Scientist: The target is an ester cyclase from Pedobacter, with the sequence MIKVLTKKNNMDNQVEKNKAICKVFFDELFNQKNIDAIDKFVDSSVTIQNPFPGQRSGADGYRDISQIYNLAFPDLKISFNNIIGDGDKVTCHFTLEGTHKDVFMNVPATGIKVKYDLVYILKFSNEKITGHWSLEDSLSVLQQIGAVSI

The starting minibinder is GERVLVDPFVSAFLAQYKGKSYLVALIFYVYEDEEGNLSLASYIIAFRDKKGKLPDPDLAREISQKVDEKKKKVFAALLKAKGNEIPTIKIN

Predicted starting complex, target first:
């Protein structure tokens, strides 16, 4: 009885810690453009699902994400819409804003200001990210900059 | 190996999964290895429910995995779609 309650409380504490890590990490990576944060919070052999074309595996894949966004949207800012933790996973729902000032998905700079949503599901072990799945509403961006009409 | 993109193909379909429909938009590209063999890569660029909103993230991840498993079937159907039609594809 006591052992079971103590174990549940420790899992709840770990979930809240992992949520806090997500807030700190993605703010540092995207808003502060601090790529050194990757080494602090991401396991070197992290599994990345649904990568951008040409994105590297592992922690280098996070460096590629940062480079893609910082090139295309140098004024990029994210805001958190929701952060939900359950077990060893944290789901982050962001809104991203920026001005399209360099190539994005083969589209040259348009100067158009964009705003769109993305969702990450992060898996944690030992307070480091070991798994990453993402869905980004890139179609919204391509429509906003006039590259796609659907 | 060498990767060659012959113009990315952007399209969308209605994915039917467990009795509900979801709009899935993808970018496809075809690449050629050093021996001339063609391979298909895909990337989901939108995922929306019938209200135009992102569905539950765990459900979206589950459906995304099914779409990736069937990407050649999806690609073939999208190449055959007429004009502005958005085909419906069961992905259960």
């Amino acid at each position: 009885m006591i052992k079971v309650l103590t174990k549940k409380n420790n899992m709840d504490n770990q979930v809240e810690k992992n949520k806090a890590i997500c807030k700190v990490f993605f703010d540092e990576l995207f808003n502060q453009k601090n790529i050194d944060a990757i080494d602090k919070f991401v396991d070197s052999s992290v599994t990345i699902q649904n990568p951008f074309p040409g994105q590297r595996s592992g922690a280098d894949g996070y460096r590629d994400i940062s480079q893609i966004y910082n090139l295309a949207f140098p004024d990029l800012k994210i805001s958190f819409n929701n952060i939900i933790g359950d077990g060893d996973k944290v789901t982050c729902h962001f809104t991203l804003e920026g001005t399209h000032k360099d190539v994005f998905m083969n589209v040259p700079a348009t100067g158009i200001k964009v705003k769109y949503d993305l969702v990450y599901i992060l898996k944690f072990s030992n307070e480091k990210i070991t798994g990453h799945w993402s869905l980004e509403d890139s179609l919204s961006v391509l429509q906003q900059i006039g590259a796609v009409s659907i | 190996g060498e990767r060659v993109l012959v113009d990315p193909f952007v399209s969308a379909f209605l994915a039917q999964y467990k009795g509900k429909s979801y709009l899935v938009a993808l970018i496809f590209y075809v690449y050629e290895d050093e021996e001339g063999n063609l391979s298909l890569a895909s990337y989901i660029i939108a995922f929306r429910d019938k209200k135009g909103k992102l569905p539950d993230p765990d459900l979206a991840r589950e459906i995304s995995q099914k779409v990736d498993e069937k990407k050649k079937k999806v690609f073939a159907a999208l190449l055959k779609a007429k004009g502005n039609e958005i085909p419906t594809i069961k992905i259960n």

All structures and effects on binding here are computed by a model rather than measured.

The first step combines A46K, L54K and R61E in the binder. What happens?

Colleague: The predicted effect is negative. Lysines replace a small alanine on the third strand and a hydrophobic leucine in a loop, while position 61 on the first helix reverses its charge. Neither this variant nor the start can be placed reliably on the target, so contacts cannot explain the difference. The start remains the working design.

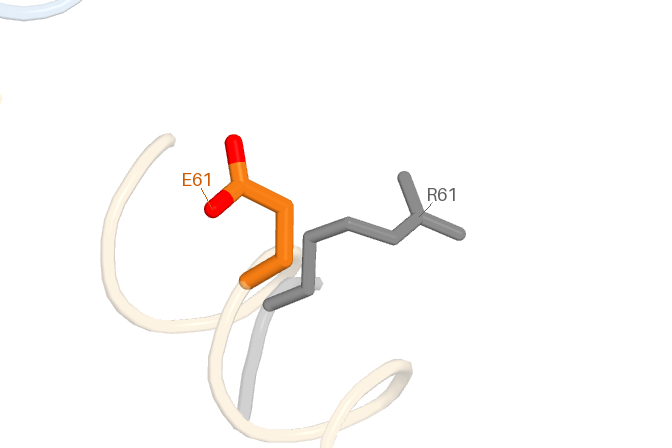
R61E is shown with the old binder laid onto the new pose, the old side chain gray and the new orange; target residues are blue in close-ups, but none is near enough to draw here. Here and below, any dashes link polar atoms that lie close in one sampled model; the text counts only contacts that most of the models share.

Scientist: What about I44R, A46R and F47T together?

Colleague: That is a poorer predicted binder. Three nonpolar side chains on the binder's third strand give way to two arginines and a small, polar threonine. Losing hydrophobic surface may matter, but the binding arrangement is too uncertain to tell.

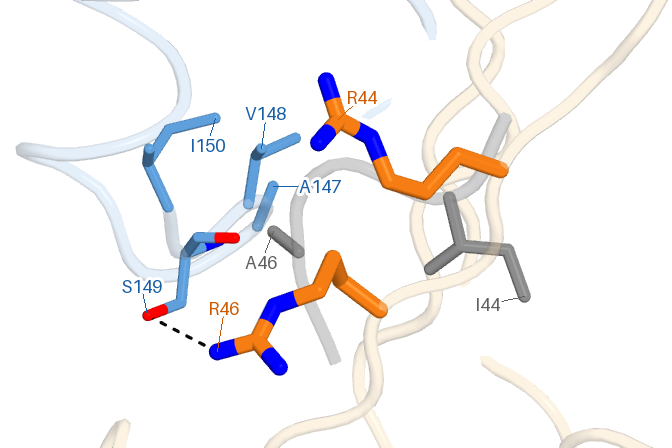
A46R and I44R appear with target Ala147, Val148, Ser149 and Ile150, the old binder laid onto the new pose.

Scientist: And R48I alone?

Colleague: It is expected to hurt. Isoleucine generally suits a strand, so the loss suggests that the charge or reach of binder Arg48 is useful, though there are no dependable contacts to confirm that.

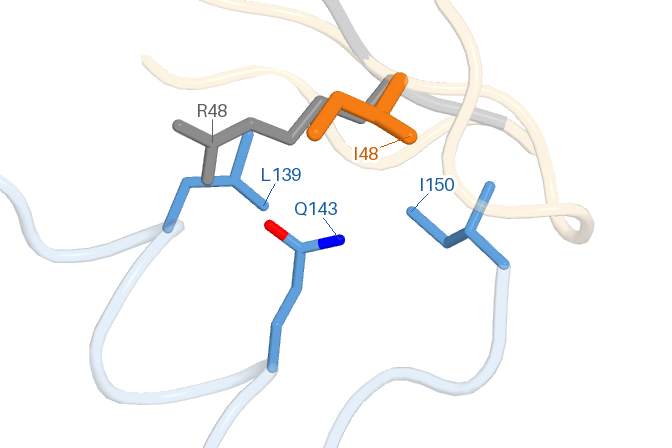
R48I is drawn with target Leu139, Gln143 and Ile150, the old binder laid onto the new pose.

Scientist: How do Y29F, I44L and A46E fare?

Colleague: They are predicted to destabilize the complex. The binder loses a hydroxyl on its second strand, while its third trades a beta-branched residue for leucine and gains a negative charge. Its placement is still unresolved, and no single substitution can be blamed.

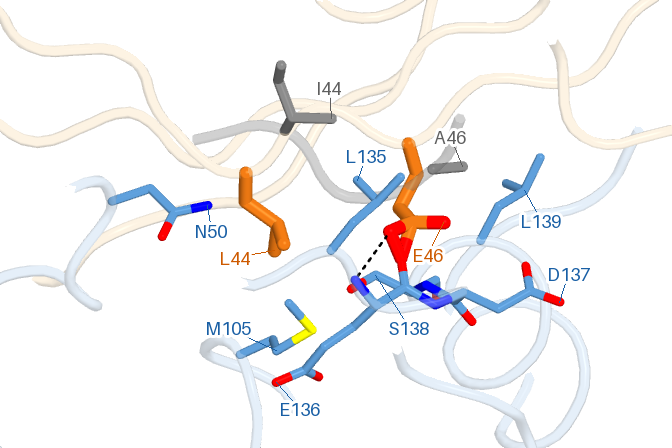
A46E and I44L are shown with target Asn50, Met105 and Leu135 through Leu139.

Scientist: What comes of I45D with P57F?

Colleague: The pair is expected to hurt. Aspartate, a poor strand former, puts a charge on the binder's third strand, and a bulky ring replaces proline in the first helix. Either could be responsible, as neither has a trustworthy position against the target.

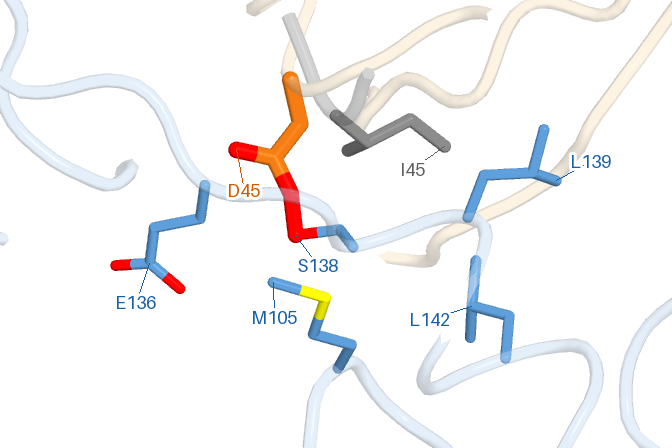
I45D appears with target Met105, Glu136, Ser138, Leu139 and Leu142.

Scientist: The next step has Y29W, Y43K and I44M.

Colleague: The predicted effect is negative. On the binder's strands, one aromatic ring grows, another gives way to a flexible, positive side chain, and isoleucine becomes unbranched methionine. No clear binding mode emerges, and the result speaks only for the combination.

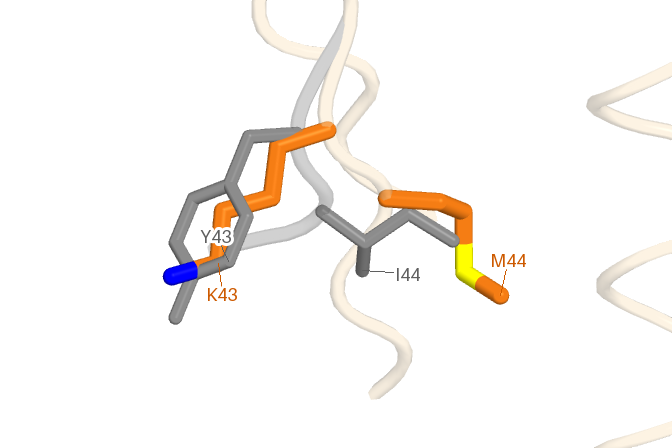
Y43K and I44M are shown with the old binder laid onto the new pose and no target residue near enough to draw.

Scientist: What do A46W and F47N do?

Colleague: They make a poorer predicted binder. Aromatic bulk moves to the neighbouring position on the third strand, and a polar amide takes its old place. Adjacent strand residues point opposite ways, so both faces change, but how either meets the target is unclear.

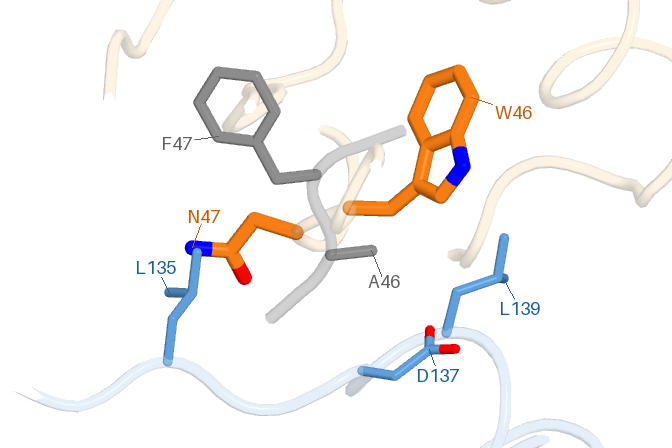
A46W and F47N are drawn with target Leu135, Asp137 and Leu139.

Scientist: And R48L?

Colleague: It is predicted to destabilize the complex, again without reliable contacts. Leucine and isoleucine branch differently, yet both lose to binder Arg48, which points toward a need for its long, charged side chain.

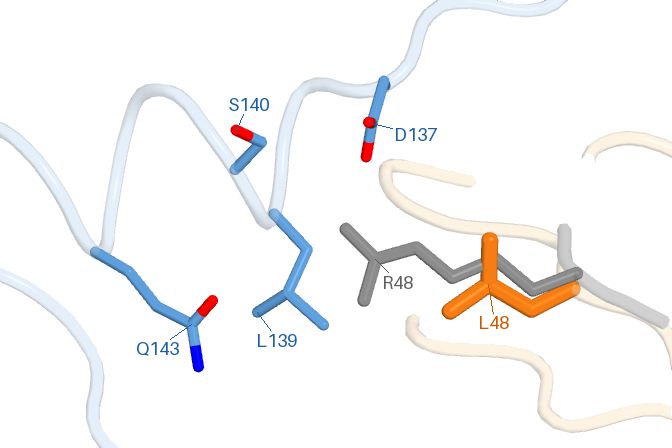
R48L appears with target Asp137, Leu139, Ser140 and Gln143.

Scientist: How about I27F with I45K?

Colleague: That is expected to hurt. The binder's second strand gains a ring and its third a positive charge. Charges of both signs at position 45 now appear in losing variants, but each comes with another substitution and no settled placement, so this is only a hint.

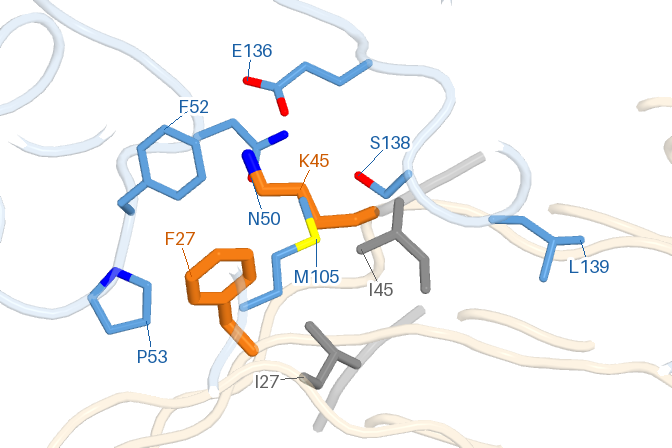
I45K and I27F are shown with target residues including Phe52, Pro53, Met105 and Leu139.

Scientist: What does A46M do by itself?

Colleague: Its predicted effect is negative. The contacts are too uncertain to say why, but every larger replacement for binder Ala46, charged or not, belongs to a poorer variant. This isolated substitution suggests that room there may be limited.

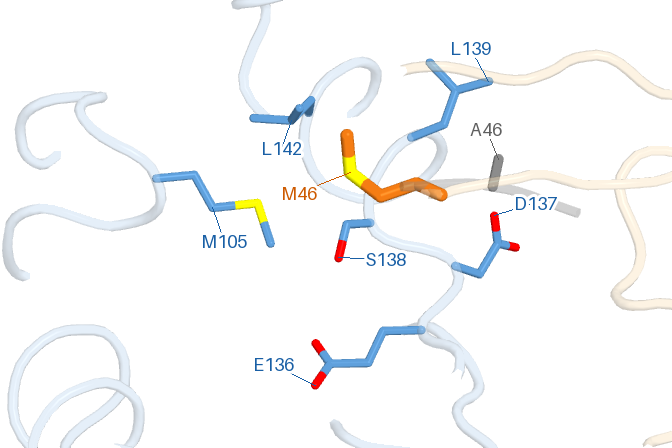
A46M is drawn with target Met105, Glu136 through Leu139, and Leu142.

Scientist: And Y43L?

Colleague: It gives a poorer predicted binder. Replacing binder Tyr43 with a smaller, purely hydrophobic side chain leaves the complex ill defined, with no contacts to interpret. The working design is still the start.

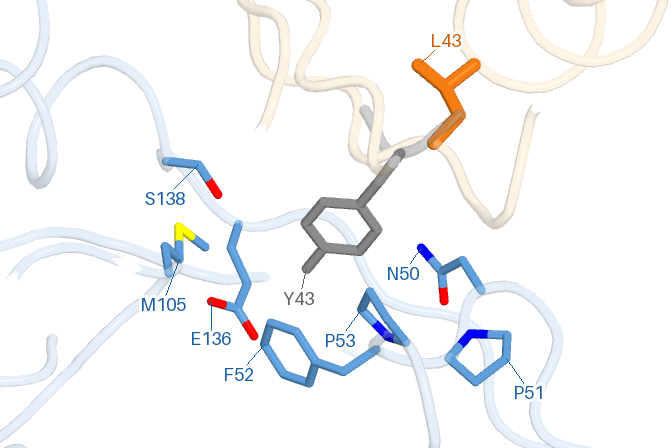
Y43L appears with target Asn50 through Pro53, Met105, Glu136 and Ser138.

Scientist: What about Y43K alone?

Colleague: It is predicted to stabilize the complex greatly, and this variant becomes the working design. With tyrosine, the binder has no dependable placement; with lysine, it takes up a defined one. Binder Lys43 forms a salt bridge with target Glu136, hydrogen bonds to the backbone of target Asn50, and rests against target Pro51 and Phe52.

Lysine seems to fit because its hydrocarbon stem can lie along those rings while its charged tip reaches polar partners. Tyrosine lacks the charge, and leucine offers only the hydrocarbon. The same substitution loses when accompanied by Y29W and I44M, so one or both of those apparently cancel its benefit.

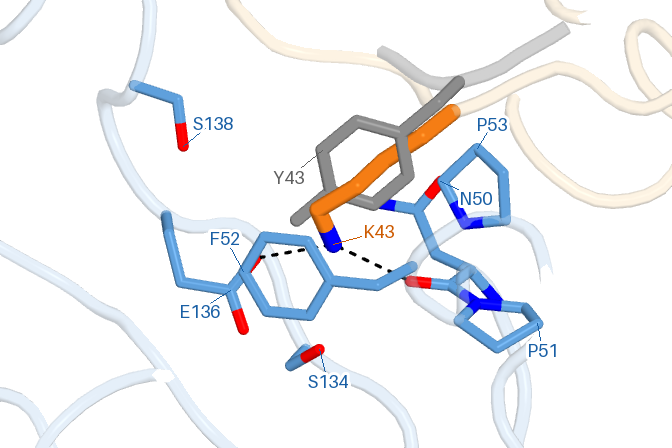
Y43K is shown with target Asn50 through Pro53, Ser134, Glu136 and Ser138.

Scientist: With Lys43 kept in the binder, what does A60M do?

Colleague: It is expected to hurt. Binder Ala60, on the first helix, touches target Trp133, and methionine keeps that contact while also reaching target Leu135. The added contact does not explain the loss. Perhaps the longer side chain crowds the helix against the target's strand. Alanine stays.

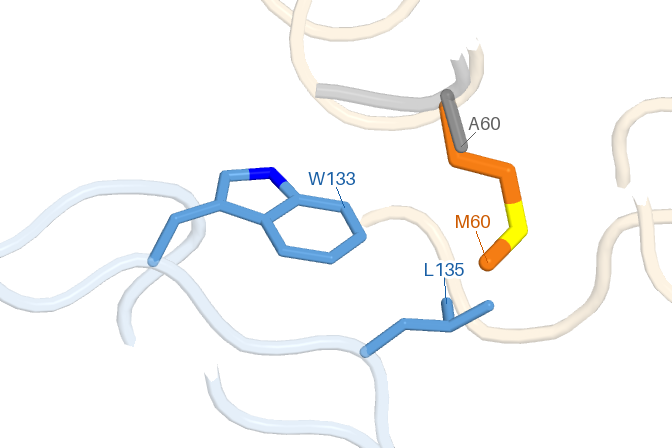
A60M is drawn with target Trp133 and Leu135.

Scientist: And I44R with Q65N?

Colleague: The predicted effect is strongly negative. In the working design, binder Ile44 lies against target Leu135 and makes a backbone hydrogen bond to target Asn50, while binder Gln65 only grazes target Gln49. With both substitutions, the binder loses its defined placement altogether. A charged arginine beside a hydrophobic leucine is a plausible cause, but the shorter amide at position 65 could contribute. Neither is kept.

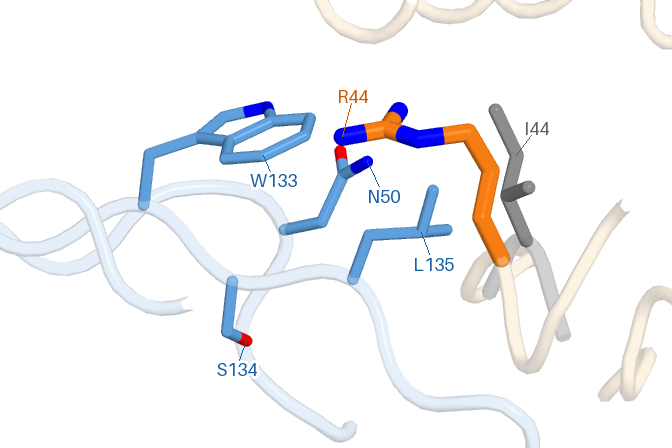
I44R appears with target Asn50, Trp133, Ser134 and Leu135.

Scientist: What happens with F47I and R61Y?

Colleague: The result is a better predicted binder, and both join the working design. Binder Ile47 contacts target Leu135, as the phenylalanine does. On the helix, binder Arg61 sits against target Ile121 and Trp133 but brings its positive charge close to target Lys89. Tyrosine keeps that packing, removes the like charge and adds a hydrogen bond to target Gln49. That may explain the gain, although the substitutions are not tested separately.

Elsewhere, binder Ala25 and Arg48 gain contact with target Leu139, and binder Ile27 with target Pro53. Binder Pro57 and Ala60 lose touch with target Ile121 and Trp133, respectively.

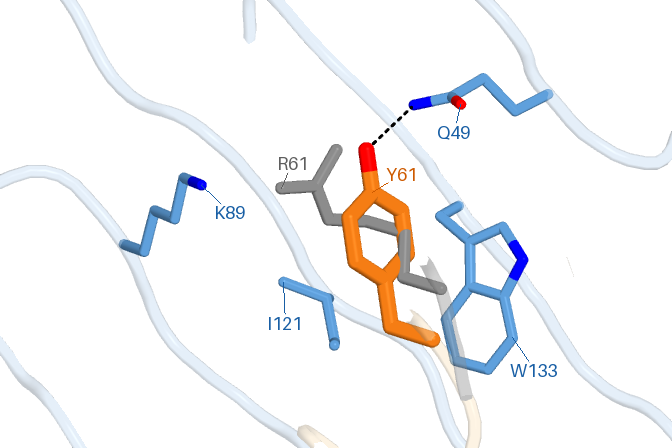
R61Y is shown with target Gln49, Lys89, Ile121 and Trp133.

Scientist: The next step brings P8V, A12L and D68E.

Colleague: Together they are expected to help, and all three are carried forward. On the binder's first strand, Pro8 touches target Pro53, whereas valine meets target Asn106. Binder Ala12 only brushes target Ile150, while the longer leucine settles against it. Binder position 68, on the helix, has no persistent target contact with either acid.

Binder Ala41 and Lys43 also pick up target Pro53 as binder Ile27 lets it go, and the lysine now reaches target Met105. Fuller hydrophobic packing and valine's preference for strands are reasonable explanations, but the credit belongs to the set.

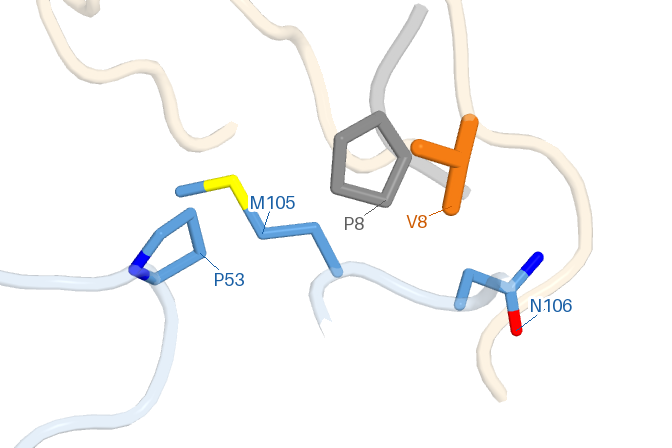
P8V is drawn with target Pro53, Met105 and Asn106.

Scientist: And Y29F with I47M?

Colleague: Predicted binding is essentially unchanged, so the working design stays as it is. Binder Phe29 keeps the tyrosine's contact with target Pro53 and adds target Met105, while binder Met47 meets target Leu135 just as isoleucine does. Packing is also gained between binder Ile44 and target Leu135, and between binder Tyr61 and target Gln49. However, binder Arg48 loses its contact with target Leu139 and its hydrogen bond to target Gln143. The gains and losses may offset each other.

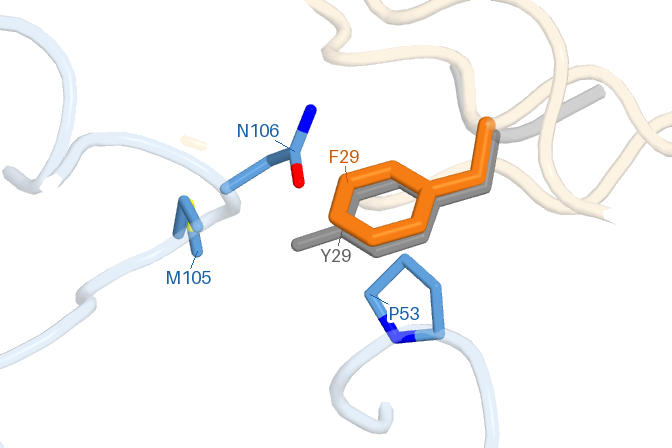
Y29F appears with target Pro53, Met105 and Asn106.

Scientist: Which design comes out best overall?

Colleague: The one carrying P8V, A12L, Y43K, F47I, R61Y and D68E. It is a far better predicted binder than the start, with a confidently modelled interface. Its sequence is GERVLVDVFVSLFLAQYKGKSYLVALIFYVYEDEEGNLSLASKIIAIRDKKGKLPDPDLAYEISQKVEEKKKKVFAALLKAKGNEIPTIKIN

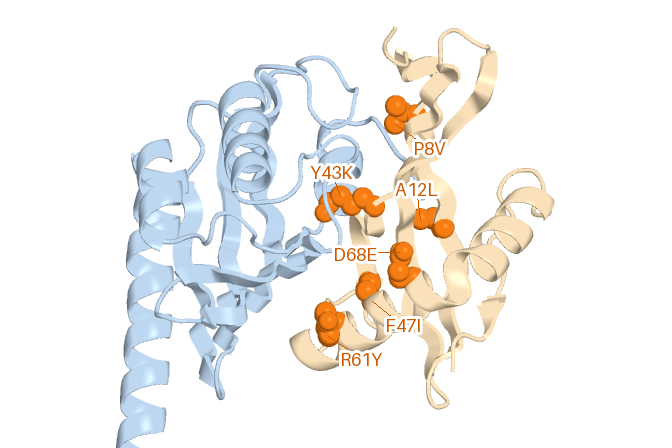
The whole final complex is shown with the target pale blue, the binder pale orange and the side chains that differ from the start as orange spheres.

Scientist: So what does this target want from a binder?

Colleague: The predictions favor an interface built around the binder's third strand. The clearest preference is lysine at position 43, pairing with target Glu136 while lying along the target loop from Asn50 to Pro53. Binder Ile44 and Ile45 anchor the strand through backbone hydrogen bonds, the former to target Asn50 and the latter to target Ser138 and Leu139. Further along, the predictions favor a small alanine at 46 against target Leu139, a hydrophobic residue at 47 against target Leu135, and arginine at 48. That arginine's salt bridge to target Asp137 and hydrogen bond to target Gln143 may be why hydrophobic replacements lose.

Around this strand, the favored design sets binder Val10 and Leu12 against target Val148 and Ile150, binder Tyr29 against target Pro53, and binder Leu54 against target Val119 and Leu135. On the helix, an uncharged aromatic residue able to hydrogen bond appears to suit position 61, beside target Ile121, Trp133 and Gln49.

The predictions argue against enlarging binder Ala46 or Ala60, placing tyrosine or leucine at 43, or making position 48 hydrophobic. More tentatively, since the evidence comes from combined substitutions, they favor keeping charges away from binder positions 44, 45 and 54, and small polar side chains away from 47.